The target is the addiction module toxin RelE from the TACK group, possibly a single domain of it: MTFSKDKKGPSWISMRLFKVIVHRKVFKELSGLSPETKKRITEALKEMETNPFTGDIRPVKGLKGVFRRRVGDYGIFFTVLFEENNVVILYISHISRA

The starting binder is a 67-residue minibinder: DENEETKEMYENIFEMTKDEYEKIKNNPEKRKKFIKMIKIMFSGPGQLPGAAKFKKRILKEIFGIDD

Modelled complex:
Amino acid sequence: MTFSKDKKGPSWISMRLFKVIVHRKVFKELSGLSPETKKRITEALKEMETNPFTGDIRPVKGLKGVFRRRVGDYGIFFTVLFEENNVVILYISHISRA
Amino acid sequence: DENEETKEMYENIFEMTKDEYEKIKNNPEKRKKFIKMIKIMFSGPGQLPGAAKFKKRILKEIFGIDD
């Protein structure tokens, strides 16, 4: 199950390089969040269609090729499949404050 | 620190890029598309700090391109 995209833009600002893939289990978790949090995460996922390496991105230690994007109190964990131009969302979880 | 995290981030991306390139380096069409994707990924607004320098590094060290 994937997070579908229906836009292709020729301009730099609206260009989509990647399809963002959200598996059913992760999609269900996203739909269970507050409307405000869901909106912020959805906006971040849309930005990742253009460029997955924007915003507050950090590597996940011990996992080569896995990254975390922070959105408020949540982390979007993802990897990038260059061959297929896909951003695969692995899971979304609450980040405890340090 | 922030500088250490940014450095670690770029090294992770560099290694991912190198590994993918090794799979496709003998396919001219895939090589061309990959280079174009790299150029676009690090050229727009909202880039990580130092993205322009990192882009030049990838193009030169992995693809052999001096821009």

The site centres on target Phe18, Phe53, Phe67 and Phe82, with charged Arg58, Lys64 and Glu83 around them. Two binder helices cover it, and all mutations are in the binder. Every structure and outcome here is computed rather than measured.

The first design is Met9Tyr/Ile13Ala/Glu20Arg/Met41Ile. On helix 1, Met9 and Ile13 share target Phe67, and Glu20 lies near the like-charged target Glu83; on helix 2, Met41 contacts target Phe18, Phe53 and Phe82. The ranking is about unchanged, and the start remains the running best. Arg20 removes the like-charge pairing, but Tyr9 loses target Pro59, Ala13 loses target Phe53 and Ile41 loses target Phe82, so gains and losses may cancel.

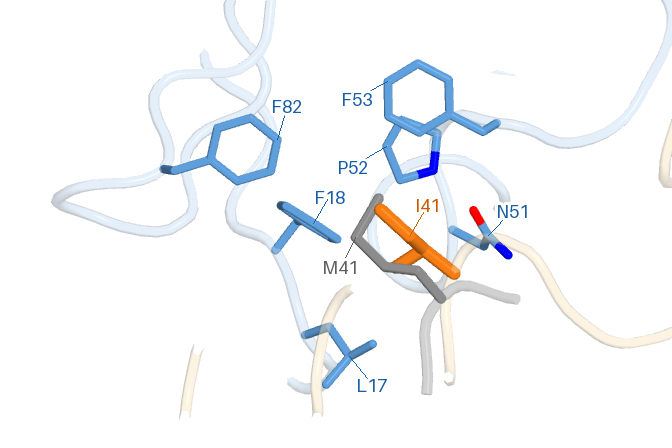
Met41Ile near target Phe18, Phe53 and Phe82, with the old side chain gray, the new one orange and target residues blue. Throughout, dashed lines are the polar contacts of just the one model drawn; the text follows the consensus of the predictions, so the two can differ.

Ile13Glu/Asp19Glu/Phe34His/Pro45Glu alters residues that meet target Phe53 and Phe67 (Ile13), Lys64 (Asp19), Phe82 (Phe34) and, faintly, Trp12 (Pro45). It ranks lower. No reliable complex is predicted, plausibly because Glu13 puts a charge against aromatic rings.

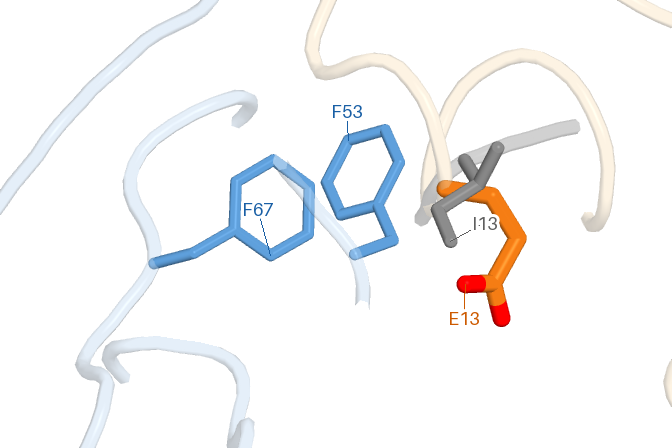
Ile13Glu beside target Phe53 and Phe67, overlaid on the earlier pose.

In Ile13Phe/Glu15Gln/Ser43Pro, the same isoleucine changes along with Glu15, which grazes target Lys64, and Ser43, a loop residue without steady contact. The predicted effect is negative. The placement becomes uncertain; Phe13 may be too bulky, or proline may distort the loop.

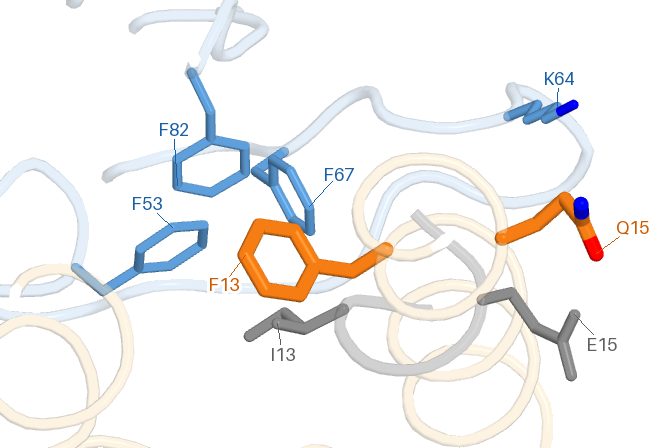
Ile13Phe and Glu15Gln with target Phe53, Lys64, Phe67 and Phe82.

Glu5Lys/Glu15Trp/Met16Ala/Thr17Ile replaces Glu5, salt-bridged to target Arg58, and Met16, which spans target Gly65, Phe67, Val80 and Phe82, plus two marginal residues. This design ranks lower, with no dependable pose. Alanine probably leaves a central gap, while Lys5 could repel the arginine.

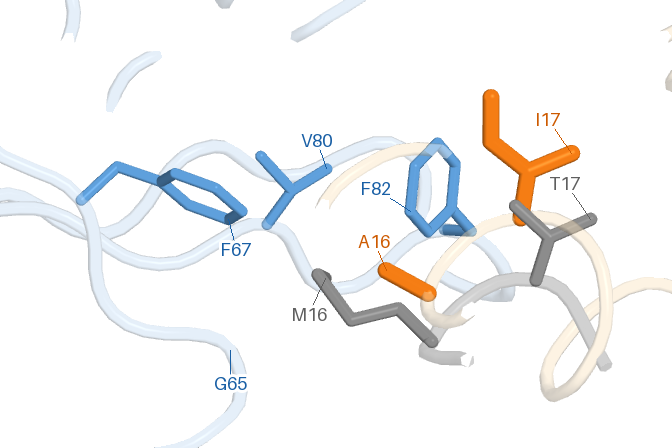
Met16Ala and Thr17Ile facing target Gly65, Phe67, Val80 and Phe82.

Glu8Leu/Glu20Leu/Phe34Arg/Met37Tyr acts on Glu8, against target Pro59, and on residues surrounding target Phe82. The predicted effect is neutral, and nothing is carried forward. Tyr37 gives up target Phe82 but hydrogen-bonds to the backbone of target Leu17, while Leu20 loses the backbone bond to target Glu83, suggesting an even trade.

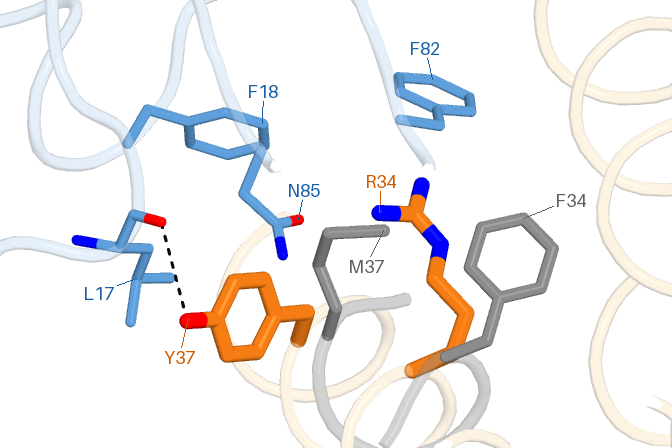
Met37Tyr and Phe34Arg with target Leu17, Phe18, Phe82 and Asn85.

Met9Val/Asp19Glu/Ile40Glu/Leu48Pro changes the contacts with target Ile57, Pro59 and Phe67 (Met9), Lys64 (Asp19), Met15 and Leu17 (Ile40) and, lightly, Phe53 (Leu48). It ranks lower, and its binding mode is unresolved. Valine may reach too little of its patch, and Glu40 brings charge to a nonpolar contact.

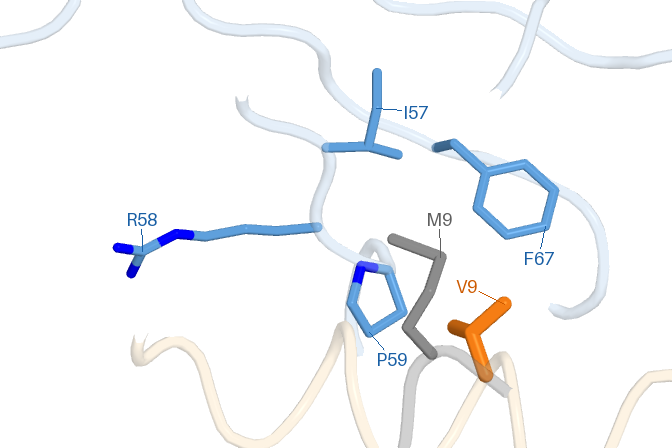
Met9Val near target Ile57, Pro59 and Phe67, overlaid on the earlier pose.

Met9Val/Asn12Glu/Glu22Lys pairs that valine with changes at Asn12, which bonds to the backbone of target Gly65, and Glu22, which has no steady contact. The predicted effect is negative, again without a trustworthy pose. The shared Met9Val is a suspect, though it is never tested alone.

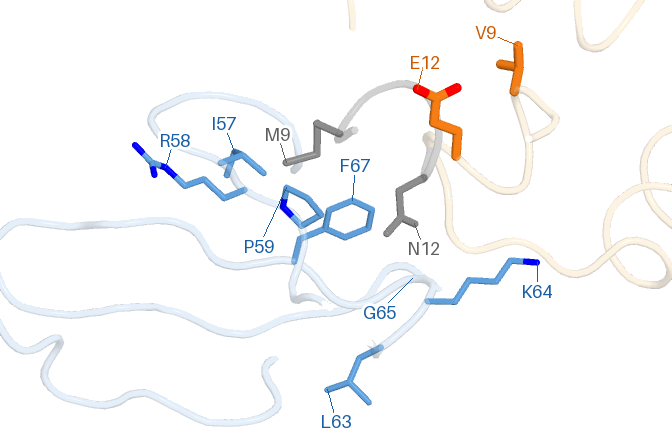
Asn12Glu and Met9Val near target Pro59, Gly65 and Phe67, overlaid on the earlier pose.

Glu5Trp/Ile13Trp/Ser43Phe puts large rings in place of the salt bridge to target Arg58, the isoleucine against target Phe53 and Phe67, and a loop serine. The design ranks lower and is not placed with confidence. Crowding at position 13 would fit the phenylalanine result, and the lost charge pair may contribute.

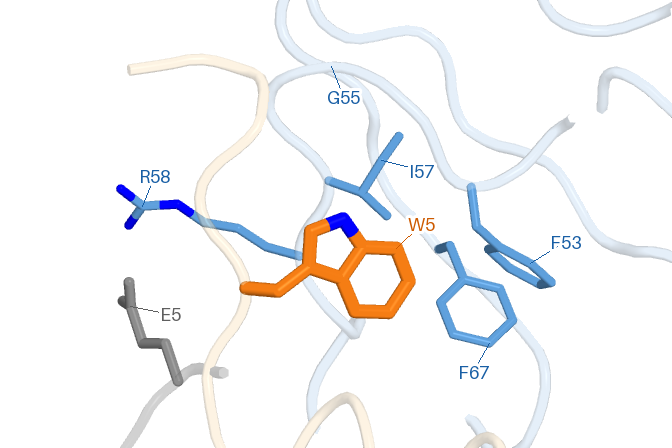
Glu5Trp near target Ile57 and Arg58, overlaid on the earlier pose.

Thr6Ile/Met9Leu/Glu20Gln changes Thr6, which has no steady contact, Met9 on target Ile57, Pro59 and Phe67, and Glu20 beside target Phe82 and Glu83. It ranks far higher and becomes the running best. Leu9 keeps the methionine's contacts and adds target Arg58, Gln20 hydrogen-bonds to the backbone of target Val80 and Phe82, and Ile6 stays off the interface. Snugger packing and a neutral amide that bonds without repelling target Glu83 are likely reasons, though their shares are unknown.

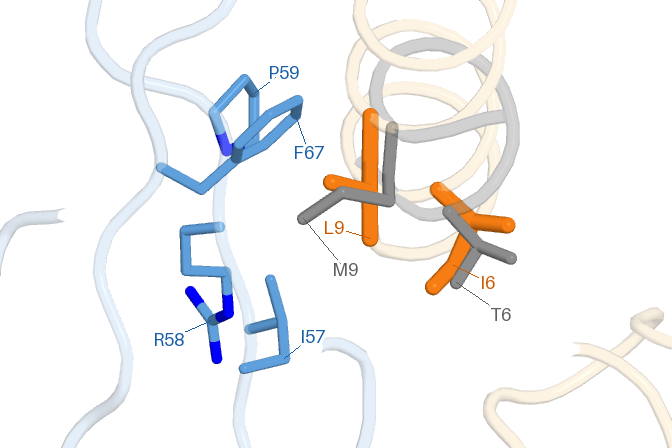
Met9Leu and Thr6Ile with target Ile57, Arg58, Pro59 and Phe67.

From this new base, Gln20Arg/Lys33Leu/Ile38Asn replaces that amide, the non-contacting Lys33, and Ile38, which now rests on target Phe82. The predicted effect is strongly negative, with no reliable pose. Arg20 was tolerated in the first design, but here it probably forfeits glutamine's backbone bonds, while Asn38 removes nonpolar packing.

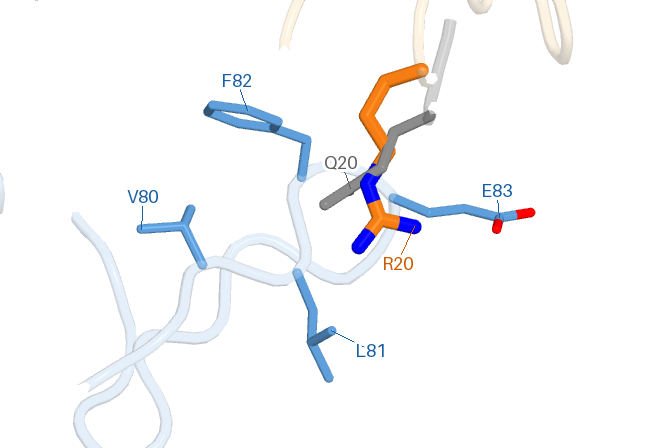
Gln20Arg beside target Val80, Leu81, Phe82 and Glu83.

Met16Trp/Gln20Phe/Ile38Trp/Leu48Ile enlarges three residues around target Phe82 and alters Leu48, now against target Phe53. It ranks far lower. Trp16 keeps its neighbours and adds target Lys64, but Phe20 lacks the backbone bonds and Trp38 only brushes target Phe82. Added bulk apparently cannot replace those interactions.

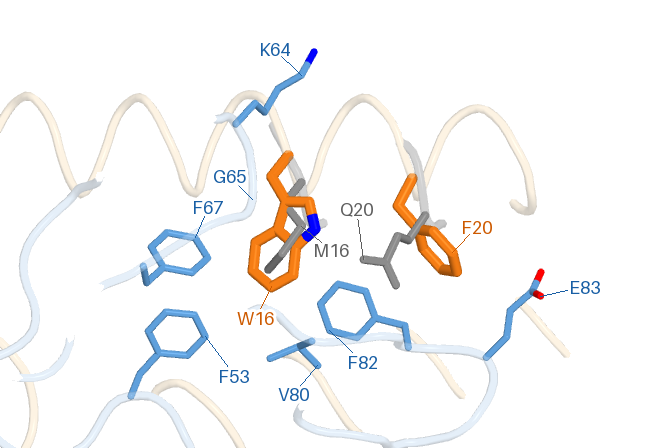
Met16Trp and Gln20Phe with target Phe53, Phe67, Val80, Phe82 and Glu83.

Glu8Pro/Leu9Arg/Asn12Leu/Phe42Ala involves two marginal contacts, the well-packed Leu9, and Asn12, now bonded to the backbone of target Leu63, Gly65 and Val66. The predicted effect is strongly negative, and the placement is uncertain. Proline can disrupt helix 1, Arg9 brings like charge near target Arg58, and leucine's side chain cannot hydrogen-bond.

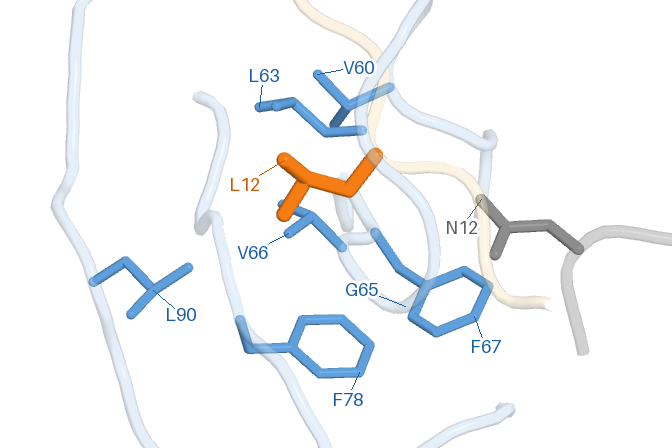
Asn12Leu near target Leu63, Gly65, Val66 and Phe67, overlaid on the earlier pose.

In Thr17Phe/Ile24Val/Lys30Ala/Leu48Ala, the original residues graze target Phe82 (Thr17), contact target Glu83 (Ile24 and salt-bridging Lys30) and touch target Phe53 (Leu48). The design ranks level with the running best and is not kept. The salt bridge and the position 48 contact disappear, while Phe17 meets target Phe82 and binder Lys33 bonds to the backbone of target Glu83. These edge contacts seem replaceable.

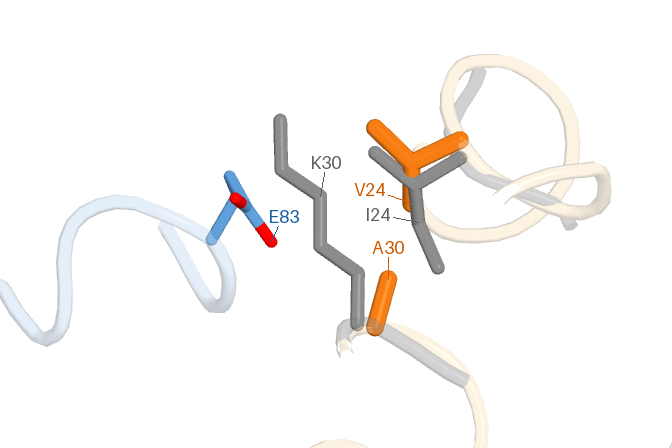
Lys30Ala and Ile24Val beside target Glu83.

Glu5Asp/Glu8Arg/Asn12Met/Gln20Glu changes the partner of target Arg58, a light contact with target Pro59, and the backbone-bonding Asn12 and Gln20. It ranks far lower, without a dependable pose. Likely costs are the lost polar group at position 12 and the return of negative charge beside target Glu83.

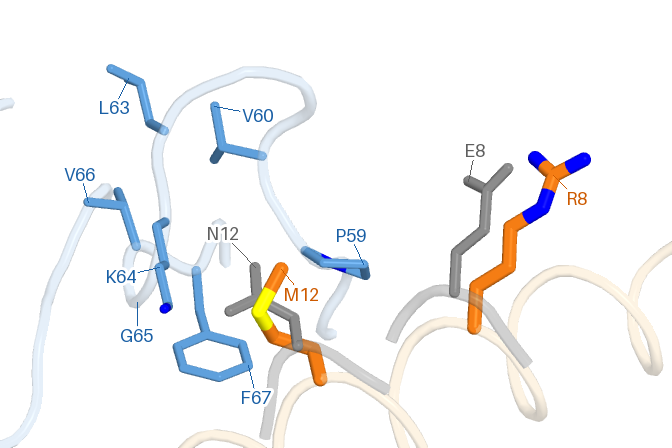
Asn12Met and Glu8Arg near target Pro59, Leu63, Gly65 and Phe67.

Asn12Tyr/Met41Gly/Leu48Met replaces the same asparagine, Met41 on target Phe18, Pro52, Phe53 and Phe82, and Leu48 on target Phe53. The predicted effect is strongly negative, and no clear binding mode emerges. Glycine probably empties a hydrophobic contact and loosens helix 2, while tyrosine may fit poorly against the target loop.

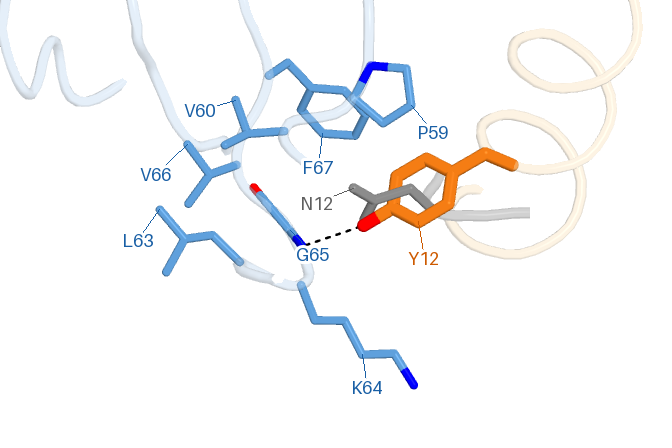
Asn12Tyr with target Pro59, Leu63, Gly65, Val66 and Phe67.

Asn12Glu/Lys36Glu/Met41Leu/Asp67Gln revisits Asn12 at that loop and Met41 among the phenylalanines, and changes two residues without steady contacts. It ranks higher and becomes the running best. Glu12 keeps the bond to target Gly65 but not those to Leu63 and Val66. Leu41 holds target Phe18 and Phe53 and trades target Pro52 and Phe82 for Leu17 and Asn51. The contacts do not clearly explain the gain. Glu12 is evidently tolerated here, which strengthens the suspicion on Met9Val earlier.

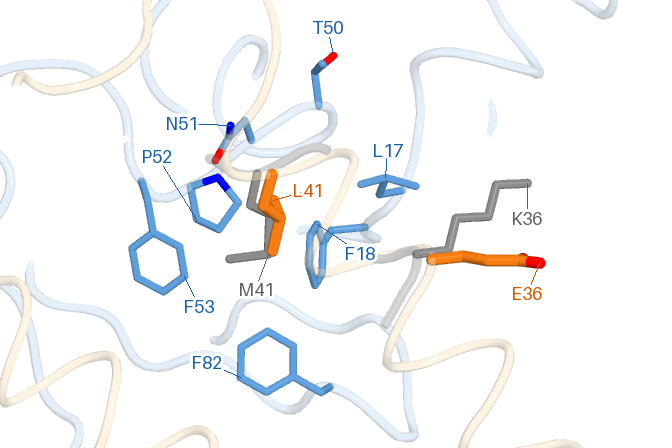
Met41Leu and Lys36Glu with target Leu17, Phe18, Asn51, Phe53 and Phe82.

The overall best carries Thr6Ile/Met9Leu/Asn12Glu/Glu20Gln/Lys36Glu/Met41Leu/Asp67Gln and ranks far higher than the start, with a confidently predicted interface. Its sequence is: DENEEIKELYEEIFEMTKDQYEKIKNNPEKRKKFIEMIKILFSGPGQLPGAAKFKKRILKEIFGIDQ

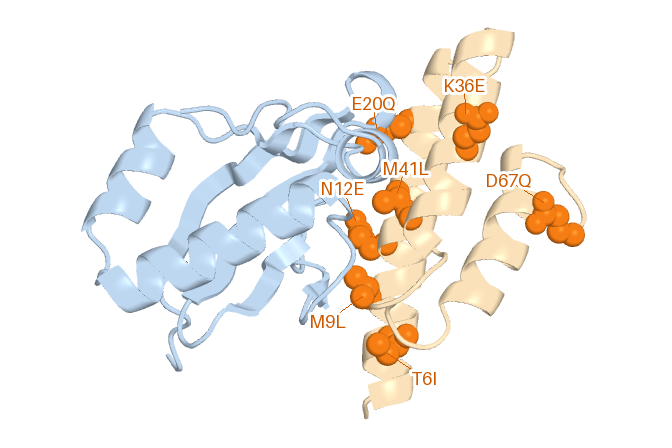
The final complex, with the target pale blue, the binder pale orange and side chains that differ from the start as orange spheres.

The predictions favor medium-sized hydrophobic side chains over the target's aromatic patch: Leu9 on target Ile57, Pro59 and Phe67, Ile13 between target Phe53 and Phe67, Met16 reaching target Val80 and Phe82, and Leu41 on target Phe18 and Phe53. They also favor polar groups that bond to target backbone, with Glu or Asn at binder position 12 and neutral Gln at 20. Binder Glu5 and Asp19 retain salt bridges to target Arg58 and Lys64, whereas Lys30 and Leu48 appear replaceable.

Since mutations always come in groups, the warnings are inferences. The predictions disfavor Val or Arg at binder position 9, charge or large rings at 13, Ala or Trp at 16, Gly at 41, nonpolar or aromatic residues at 12, and giving up the amide at 20.